# A minibinder against Bacteroidota adenylate kinase

The binder covers a surface of Bacteroidota adenylate kinase built from several helices and the loops around them. Aromatic and aliphatic side chains lie here among many arginines and lysines. The binder is a helical protein of 67 residues.

Target sequence: MEASVYRHIHVLGAPGAGVTTLGKALAERLGLSHFDTDDYYWFTDDDLPYRRKRNPEHRLRLLRSDLESAADWVLSGSLCGWGDSLADQFDLVVYLWAPVALRHARIRQREEARYGADRLSPPDGDLNKVYEKFQTWAAGYDSAEGNIRSRAAELNWLEQFSCPVIRIEEDMPVDAMVSRVIALKGS

Starting binder: HLNIPTDEELEAMSEDELMEAMKKLMIAFFGVEPSEDVLNLLMHLINEIVGGGDLREEFKSFIKFIQ

Modelled complex:
Amino acid sequence: MEASVYRHIHVLGAPGAGVTTLGKALAERLGLSHFDTDDYYWFTDDDLPYRRKRNPEHRLRLLRSDLESAADWVLSGSLCGWGDSLADQFDLVVYLWAPVALRHARIRQREEARYGADRLSPPDGDLNKVYEKFQTWAAGYDSAEGNIRSRAAELNWLEQFSCPVIRIEEDMPVDAMVSRVIALKGS
Amino acid sequence: HLNIPTDEELEAMSEDELMEAMKKLMIAFFGVEPSEDVLNLLMHLINEIVGGGDLREEFKSFIKFIQ
């Protein structure tokens, strides 16, 4: 395991850019605990279609408790709208973005792993229509309107940090992303 | 036609009512058959797009998007 000067790393970025994958890989490589914001949005049970969503105060309380217990960690996922009070705890922030075609392909691959490729396959897959409609709907991240999560909003949110901020905005393998992050030395 | 709640209606809804109304509006907007897996996929994908506000703010954001 490679030692790191960074103990509290936050990874965020565009949907489908590989945020969770990088977060897990960094945590494994650096010997840190991994947390993902997706685990805090929903009450955890196996009855997914009707899960109750945790309100922001409840999410934040649970996340703070877990981060304190772990001492050193990588947190992947967006905090926009609910987790700004954690911002002063990060000592490194990593922002991921990739062109929309690559993000869409990665989202499809993720959902195929979750549901099986047959269910998302045109024309007979029962989830294919949802996925196709999602592609039509999700055009807003890169083109930025202020009423949804967007590239402009997240880049603006990055401006608040005094810690190092790394932007990885190109297609590269996860192990290359990890190597780039590890190569950055603390000031 | 989509049955979009007014701001007054949104403010009066409980969290359970907001969740049900949002699910109905998403099904109608996307033109899909409801099922547990359809709703789960929609909710996961939408959460990645509209982010992490409370449910009322997320619903308002979705309404602005579809108008």

All structures and binding outcomes here come from computation, and none has been measured. Each variant is made from the working design, the best one so far, and is compared with it.

## Helices 2 and 3 of the binder

The first variant pairs Phe30Glu with Asn40Pro, and the predicted effect is positive. At the end of binder helix 2, Phe30 lies against target Lys133, whereas Glu30 rests on Lys129 and makes a backbone hydrogen bond with it. An acid may suit these lysines, although no salt bridge appears. Position 40 only grazes the target as either residue, and binder Ser35 gains a hydrogen bond to target Asp126. Both substitutions enter the working design, with their separate effects unknown.

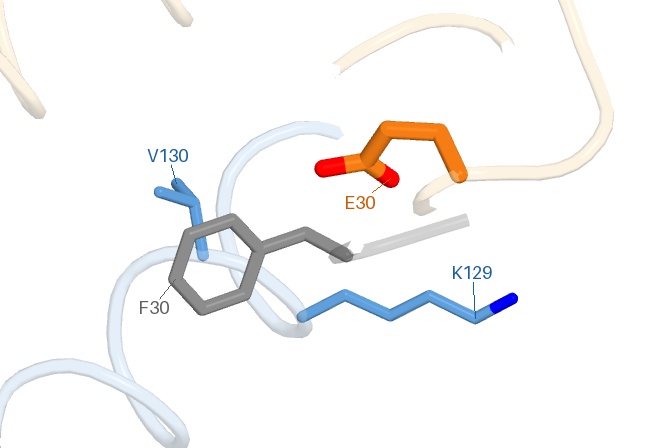
Phe30Glu near target Lys129 and Val130, with the old binder laid onto the new pose, the old side chain in gray, the new one in orange and target residues in blue. Dashes in these pictures mark polar contacts in a single prediction; the description keeps to bonds found in a majority of the models.

With Met43Asp and Ile49Tyr, the modelled interaction gets much stronger. Ile49, in binder helix 3, sits among target Pro15, Phe134, Trp137, Ala138 and Ile148. Tyr49 keeps part of that pocket, reaches His104 and Ile107, and hydrogen bonds to His104 and Gln135. A ring with a polar tip plausibly suits a nonpolar pocket with polar edges. Asp43 gives up the packing of Met43 on target Trp42. The pose also shifts, bringing binder Met22 onto Trp137 and Met26 onto Phe134, so the gain cannot be assigned to tyrosine alone. Both substitutions are carried forward.

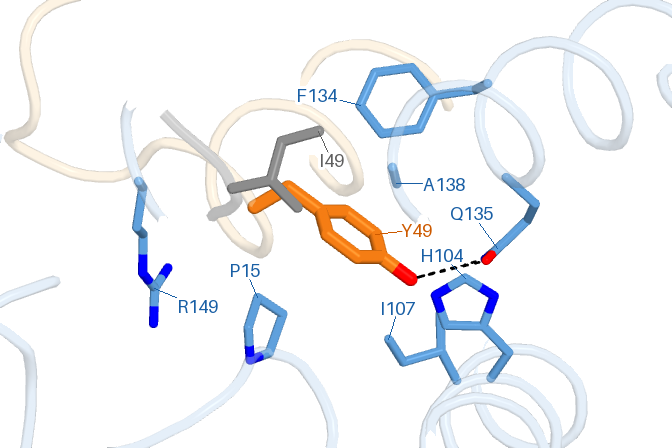
Ile49Tyr among target Pro15, His104, Ile107, Phe134, Gln135, Ala138 and Arg149.

Leu42Phe together with Glu58Gln is predicted to be strongly deleterious. In helix 3, position 42 moves from target Val130 to Phe134. In helix 4, Glu58 packs on target Trp137 and Ile148 and hydrogen bonds to the backbone of Ile148 and Arg149, while Gln58 keeps only the Ile148 packing. A carboxylate may hold this loop better than an amide, though the larger ring at 42 could also be responsible. Neither is kept.

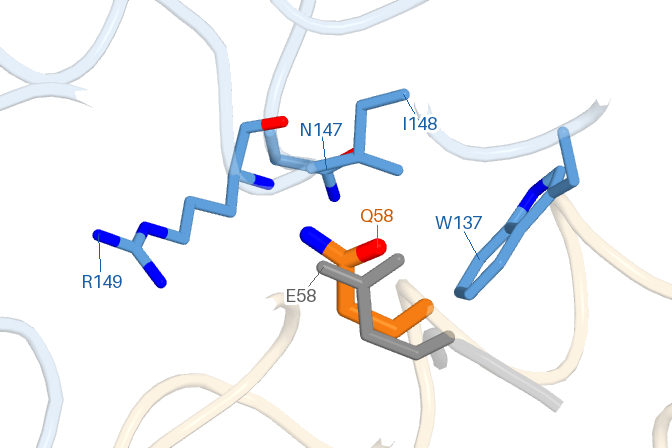
Glu58Gln beside target Trp137, Asn147, Ile148 and Arg149.

Computed binding goes down sharply with Met26Tyr and Phe29Ala, both in helix 2. Met26 packs on target Phe134, but Tyr26 lies against Val130 instead. Ala29 cannot reach Lys133 as Phe29 does. Binder Glu30 gains a salt bridge to that lysine, which apparently does not make up for the lost packing. The pair is dropped.

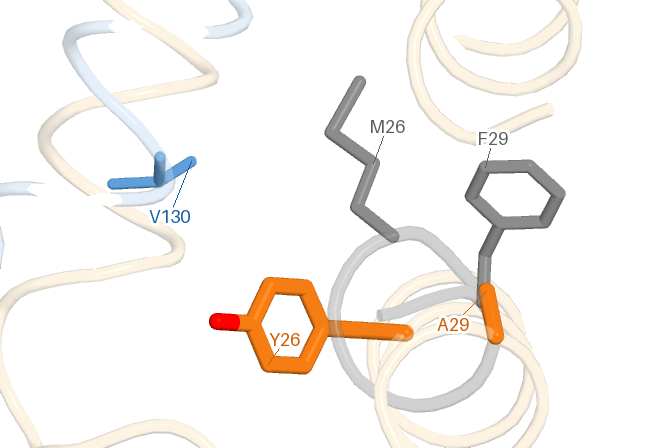
Met26Tyr and Phe29Ala near target Val130, with the old binder laid onto the new pose.

## The loop before helix 3 and the face around target Trp137

Ser35Leu is predicted to be neutral. In the working design, this loop serine only brushes target Arg119, Asp126 and Leu127. Leucine packs on Asp126, but a nonpolar side chain probably gains little from a charged partner. Serine stays.

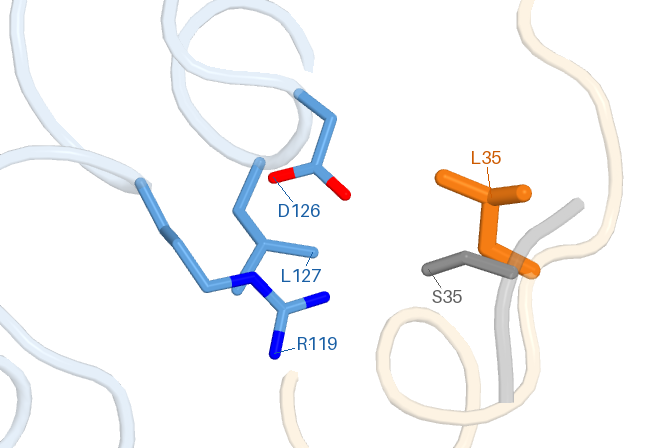
Ser35Leu near target Arg119, Asp126 and Leu127.

Combining Tyr49Leu with Phe65Val has a large negative predicted effect. Leu49 still packs on target Phe134 and Ala138 and adds Trp137, but it loses Pro15, His104 and Ile107 and has no hydroxyl for hydrogen bonding. In helix 4, Phe65 covers target Lys133, Thr136 and Trp137, while Val65 makes no lasting contact. Either loss of an aromatic ring could explain the result, and both rings are retained.

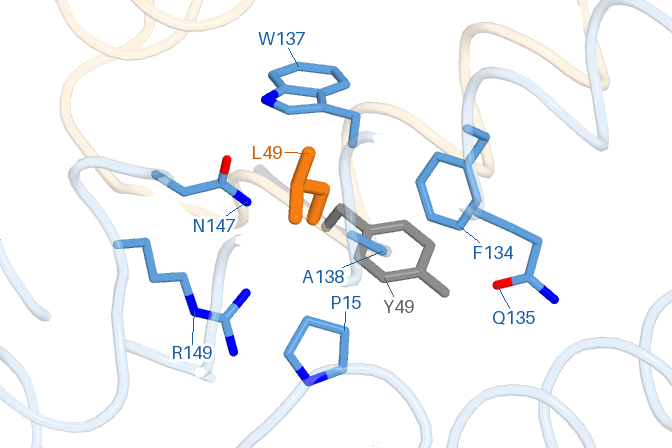
Tyr49Leu among target Pro15, Phe134, Gln135, Trp137, Ala138, Asn147 and Arg149.

Val32Thr with Phe65Met is predicted to impair binding greatly. Loop residue Val32 touches target Lys129 and Val130, and the more polar threonine keeps only Val130. Met65 remains on Thr136 and Trp137 but lets go of Lys133. A flexible chain may cover this patch less well than a flat ring, although the two substitutions are not separated. The working design is unchanged.

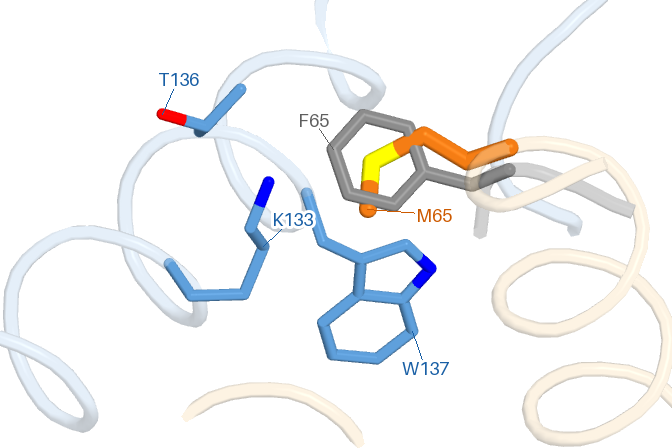
Phe65Met beside target Lys133, Thr136 and Trp137.

The modelled interaction gets far weaker when Leu45Phe accompanies Glu58Gln. Leu45, in helix 3, packs on target Tyr131 and Phe134. Phenylalanine adds Trp137, but binder Ile46 loses Phe134 and binder Leu41 loses Glu111, which may reflect crowding. Gln58 again lacks the bonds to the backbone of Ile148 and Arg149, and hydrogen bonds to target Lys53 instead. Gln58 is common to two much poorer variants, which casts suspicion on it without isolating it. Both substitutions are discarded.

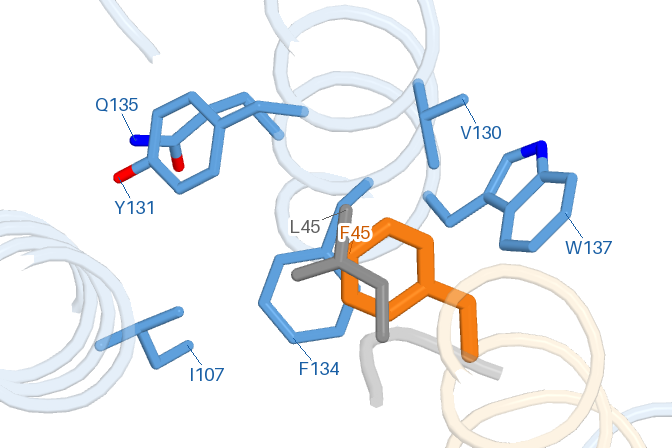
Leu45Phe among target Ile107, Val130, Tyr131, Phe134, Gln135 and Trp137.

Phe62Ile on its own makes computed binding go down steeply. Both side chains pack on target Trp137 from helix 4, so that contact alone does not explain the drop. Elsewhere, binder Met22 leaves Trp137, and hydrogen bonds from binder Tyr49 to Arg149 and from Ser61 to Asn147 disappear. The phenyl ring may hold the surrounding interface in place in a way that branched isoleucine cannot. Phe62 remains.

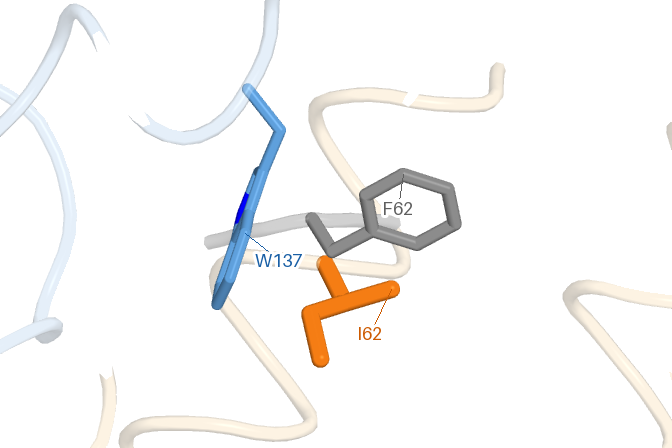
Phe62Ile against target Trp137.

For Glu58Thr plus Phe65Leu, the predicted effect is strongly negative. Thr58 touches target Trp137 but loses the packing and hydrogen bonds to the Ile148 and Arg149 loop, probably because it is short and uncharged. Leu65 keeps Trp137 and loses Lys133 and Thr136. These losses resemble those of the earlier variants at both positions, and neither substitution is adopted.

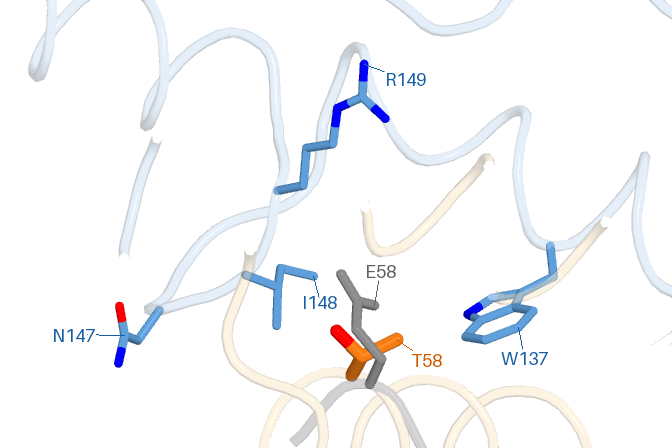
Glu58Thr near target Trp137, Asn147, Ile148 and Arg149.

## The end of helix 2 and the end of helix 4

Glu30Trp is predicted to be beneficial. In the working design, Glu30 lies against target Lys129, Val130 and Lys133. Tryptophan keeps the Val130 and Lys133 packing, extends to Phe134 and makes a backbone hydrogen bond with Lys129, as does the neighbouring binder Gly31. The broad indole seems to cover this stretch of target helix well, so a negative charge is not needed beside the lysines. Trp30 joins the working design.

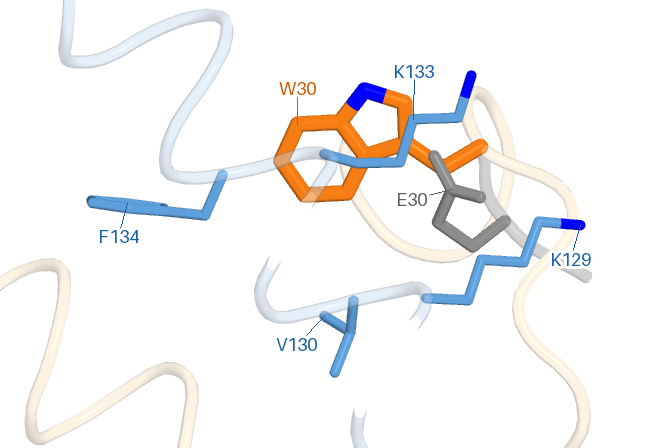
Glu30Trp against target Lys129, Val130, Lys133 and Phe134.

Lys24Arg with Phe65Tyr leaves computed binding about the same. Position 24, in helix 2, has no steady contact with the target as either basic residue. Tyr65 packs on target Trp137 just as Phe65 now does, consistent with the ring being the useful part. Neither is carried forward.

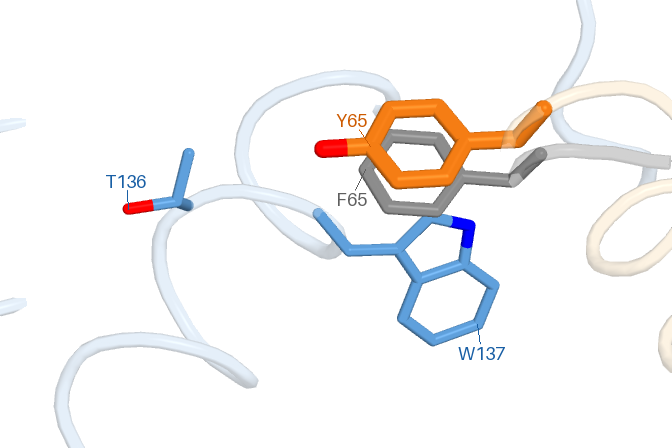
Phe65Tyr beside target Thr136 and Trp137.

## The pocket at target Phe134 and its surroundings

Ser35Thr and Tyr49Pro together are predicted to impair binding severely. Thr35 lacks the hydrogen bond that Ser35 makes to target Asp126. By this stage Tyr49 packs on target Pro15, Phe134, Trp137, Ala138 and Tyr141, and hydrogen bonds to Asn147 and the backbone of Tyr141 and Arg149. Pro49 gives all this up and touches Tyr41 in a shifted pose. Proline also tends to disrupt helices, and position 35 tolerated leucine earlier, so Pro49 is the likelier cause. The pair is set aside.

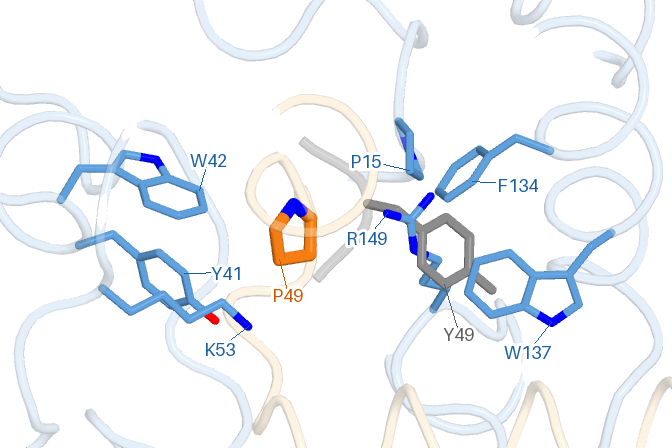
Tyr49Pro with target Pro15, Tyr41, Trp42, Lys53, Phe134, Trp137 and Arg149.

The modelled interaction gets much weaker with Lys23Leu and Met26Ile in helix 2. Leu23 packs on target Tyr50, which Lys23 hardly reaches. Ile26, however, loses the contacts of Met26 with Phe134 and Trp137, and binder Tyr49 slips off Trp137 and Tyr141. Since Tyr26 also missed Phe134, the long, unbranched methionine may fit best here, though neither replacement was tried alone. The working design stands.

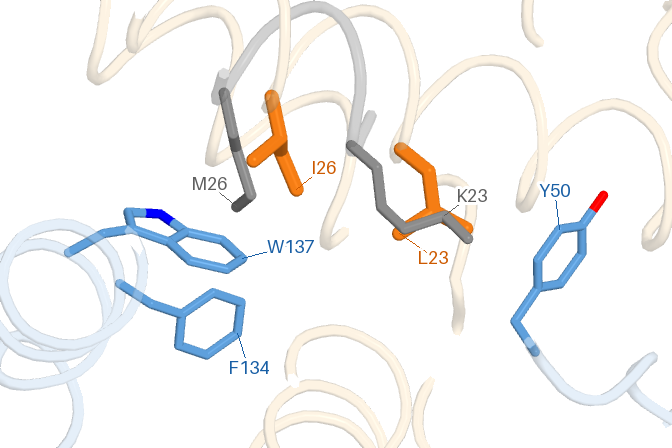
Met26Ile and Lys23Leu near target Tyr50, Phe134 and Trp137.

Phe65Tyr alone is predicted to be neutral. Either ring packs on target Trp137, and the hydroxyl adds no hydrogen bond to the target. This matches the variant that also carried Lys24Arg, suggesting that Arg24 made little difference there. Phe65 is retained.

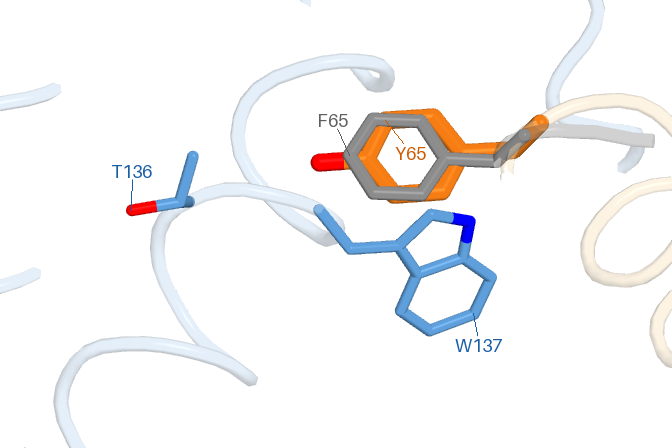
Phe65Tyr next to target Thr136 and Trp137.

## What the target wants from a binder

The best design differs from the start by Phe30Trp, Asn40Pro, Met43Asp and Ile49Tyr. It is predicted to bind far better than the starting binder, and its interface is modelled with confidence.

Best design: HLNIPTDEELEAMSEDELMEAMKKLMIAFWGVEPSEDVLPLLDHLINEYVGGGDLREEFKSFIKFIQ

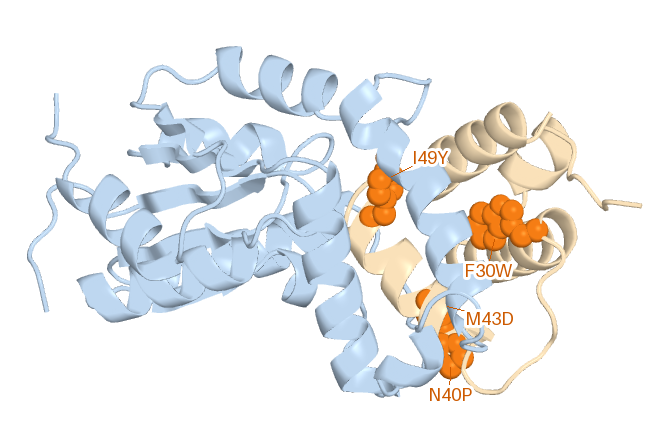
The whole final complex, with the target in pale blue, the binder in pale orange and side chains that differ from the start as orange spheres.

The predictions favor close packing around target Phe134 and Trp137. On the binder, that means tryptophan at 30, phenylalanine at 62, and phenylalanine or tyrosine at 65. They also favor tyrosine at 49, with its ring in the pocket and its hydroxyl free to hydrogen bond, methionine at 26, and glutamate at 58 to hold the backbone of target Ile148 and Arg149. The preferences at 26, 49 and 58, and the need for a ring at 65, are inferred from paired substitutions.

Around this core, the best model keeps salt bridges from binder Asp37 to target Arg119 and from binder Glu48 to target Arg110, though neither was tested. Binder positions 24 and 35 appear tolerant of the substitutions that left computed binding unchanged.

The predictions argue against isoleucine at 62 and, less directly, against aliphatic residues at 49 or 65, glutamine or threonine at 58, tyrosine or isoleucine at 26, and enlarging Leu42 or Leu45 to phenylalanine.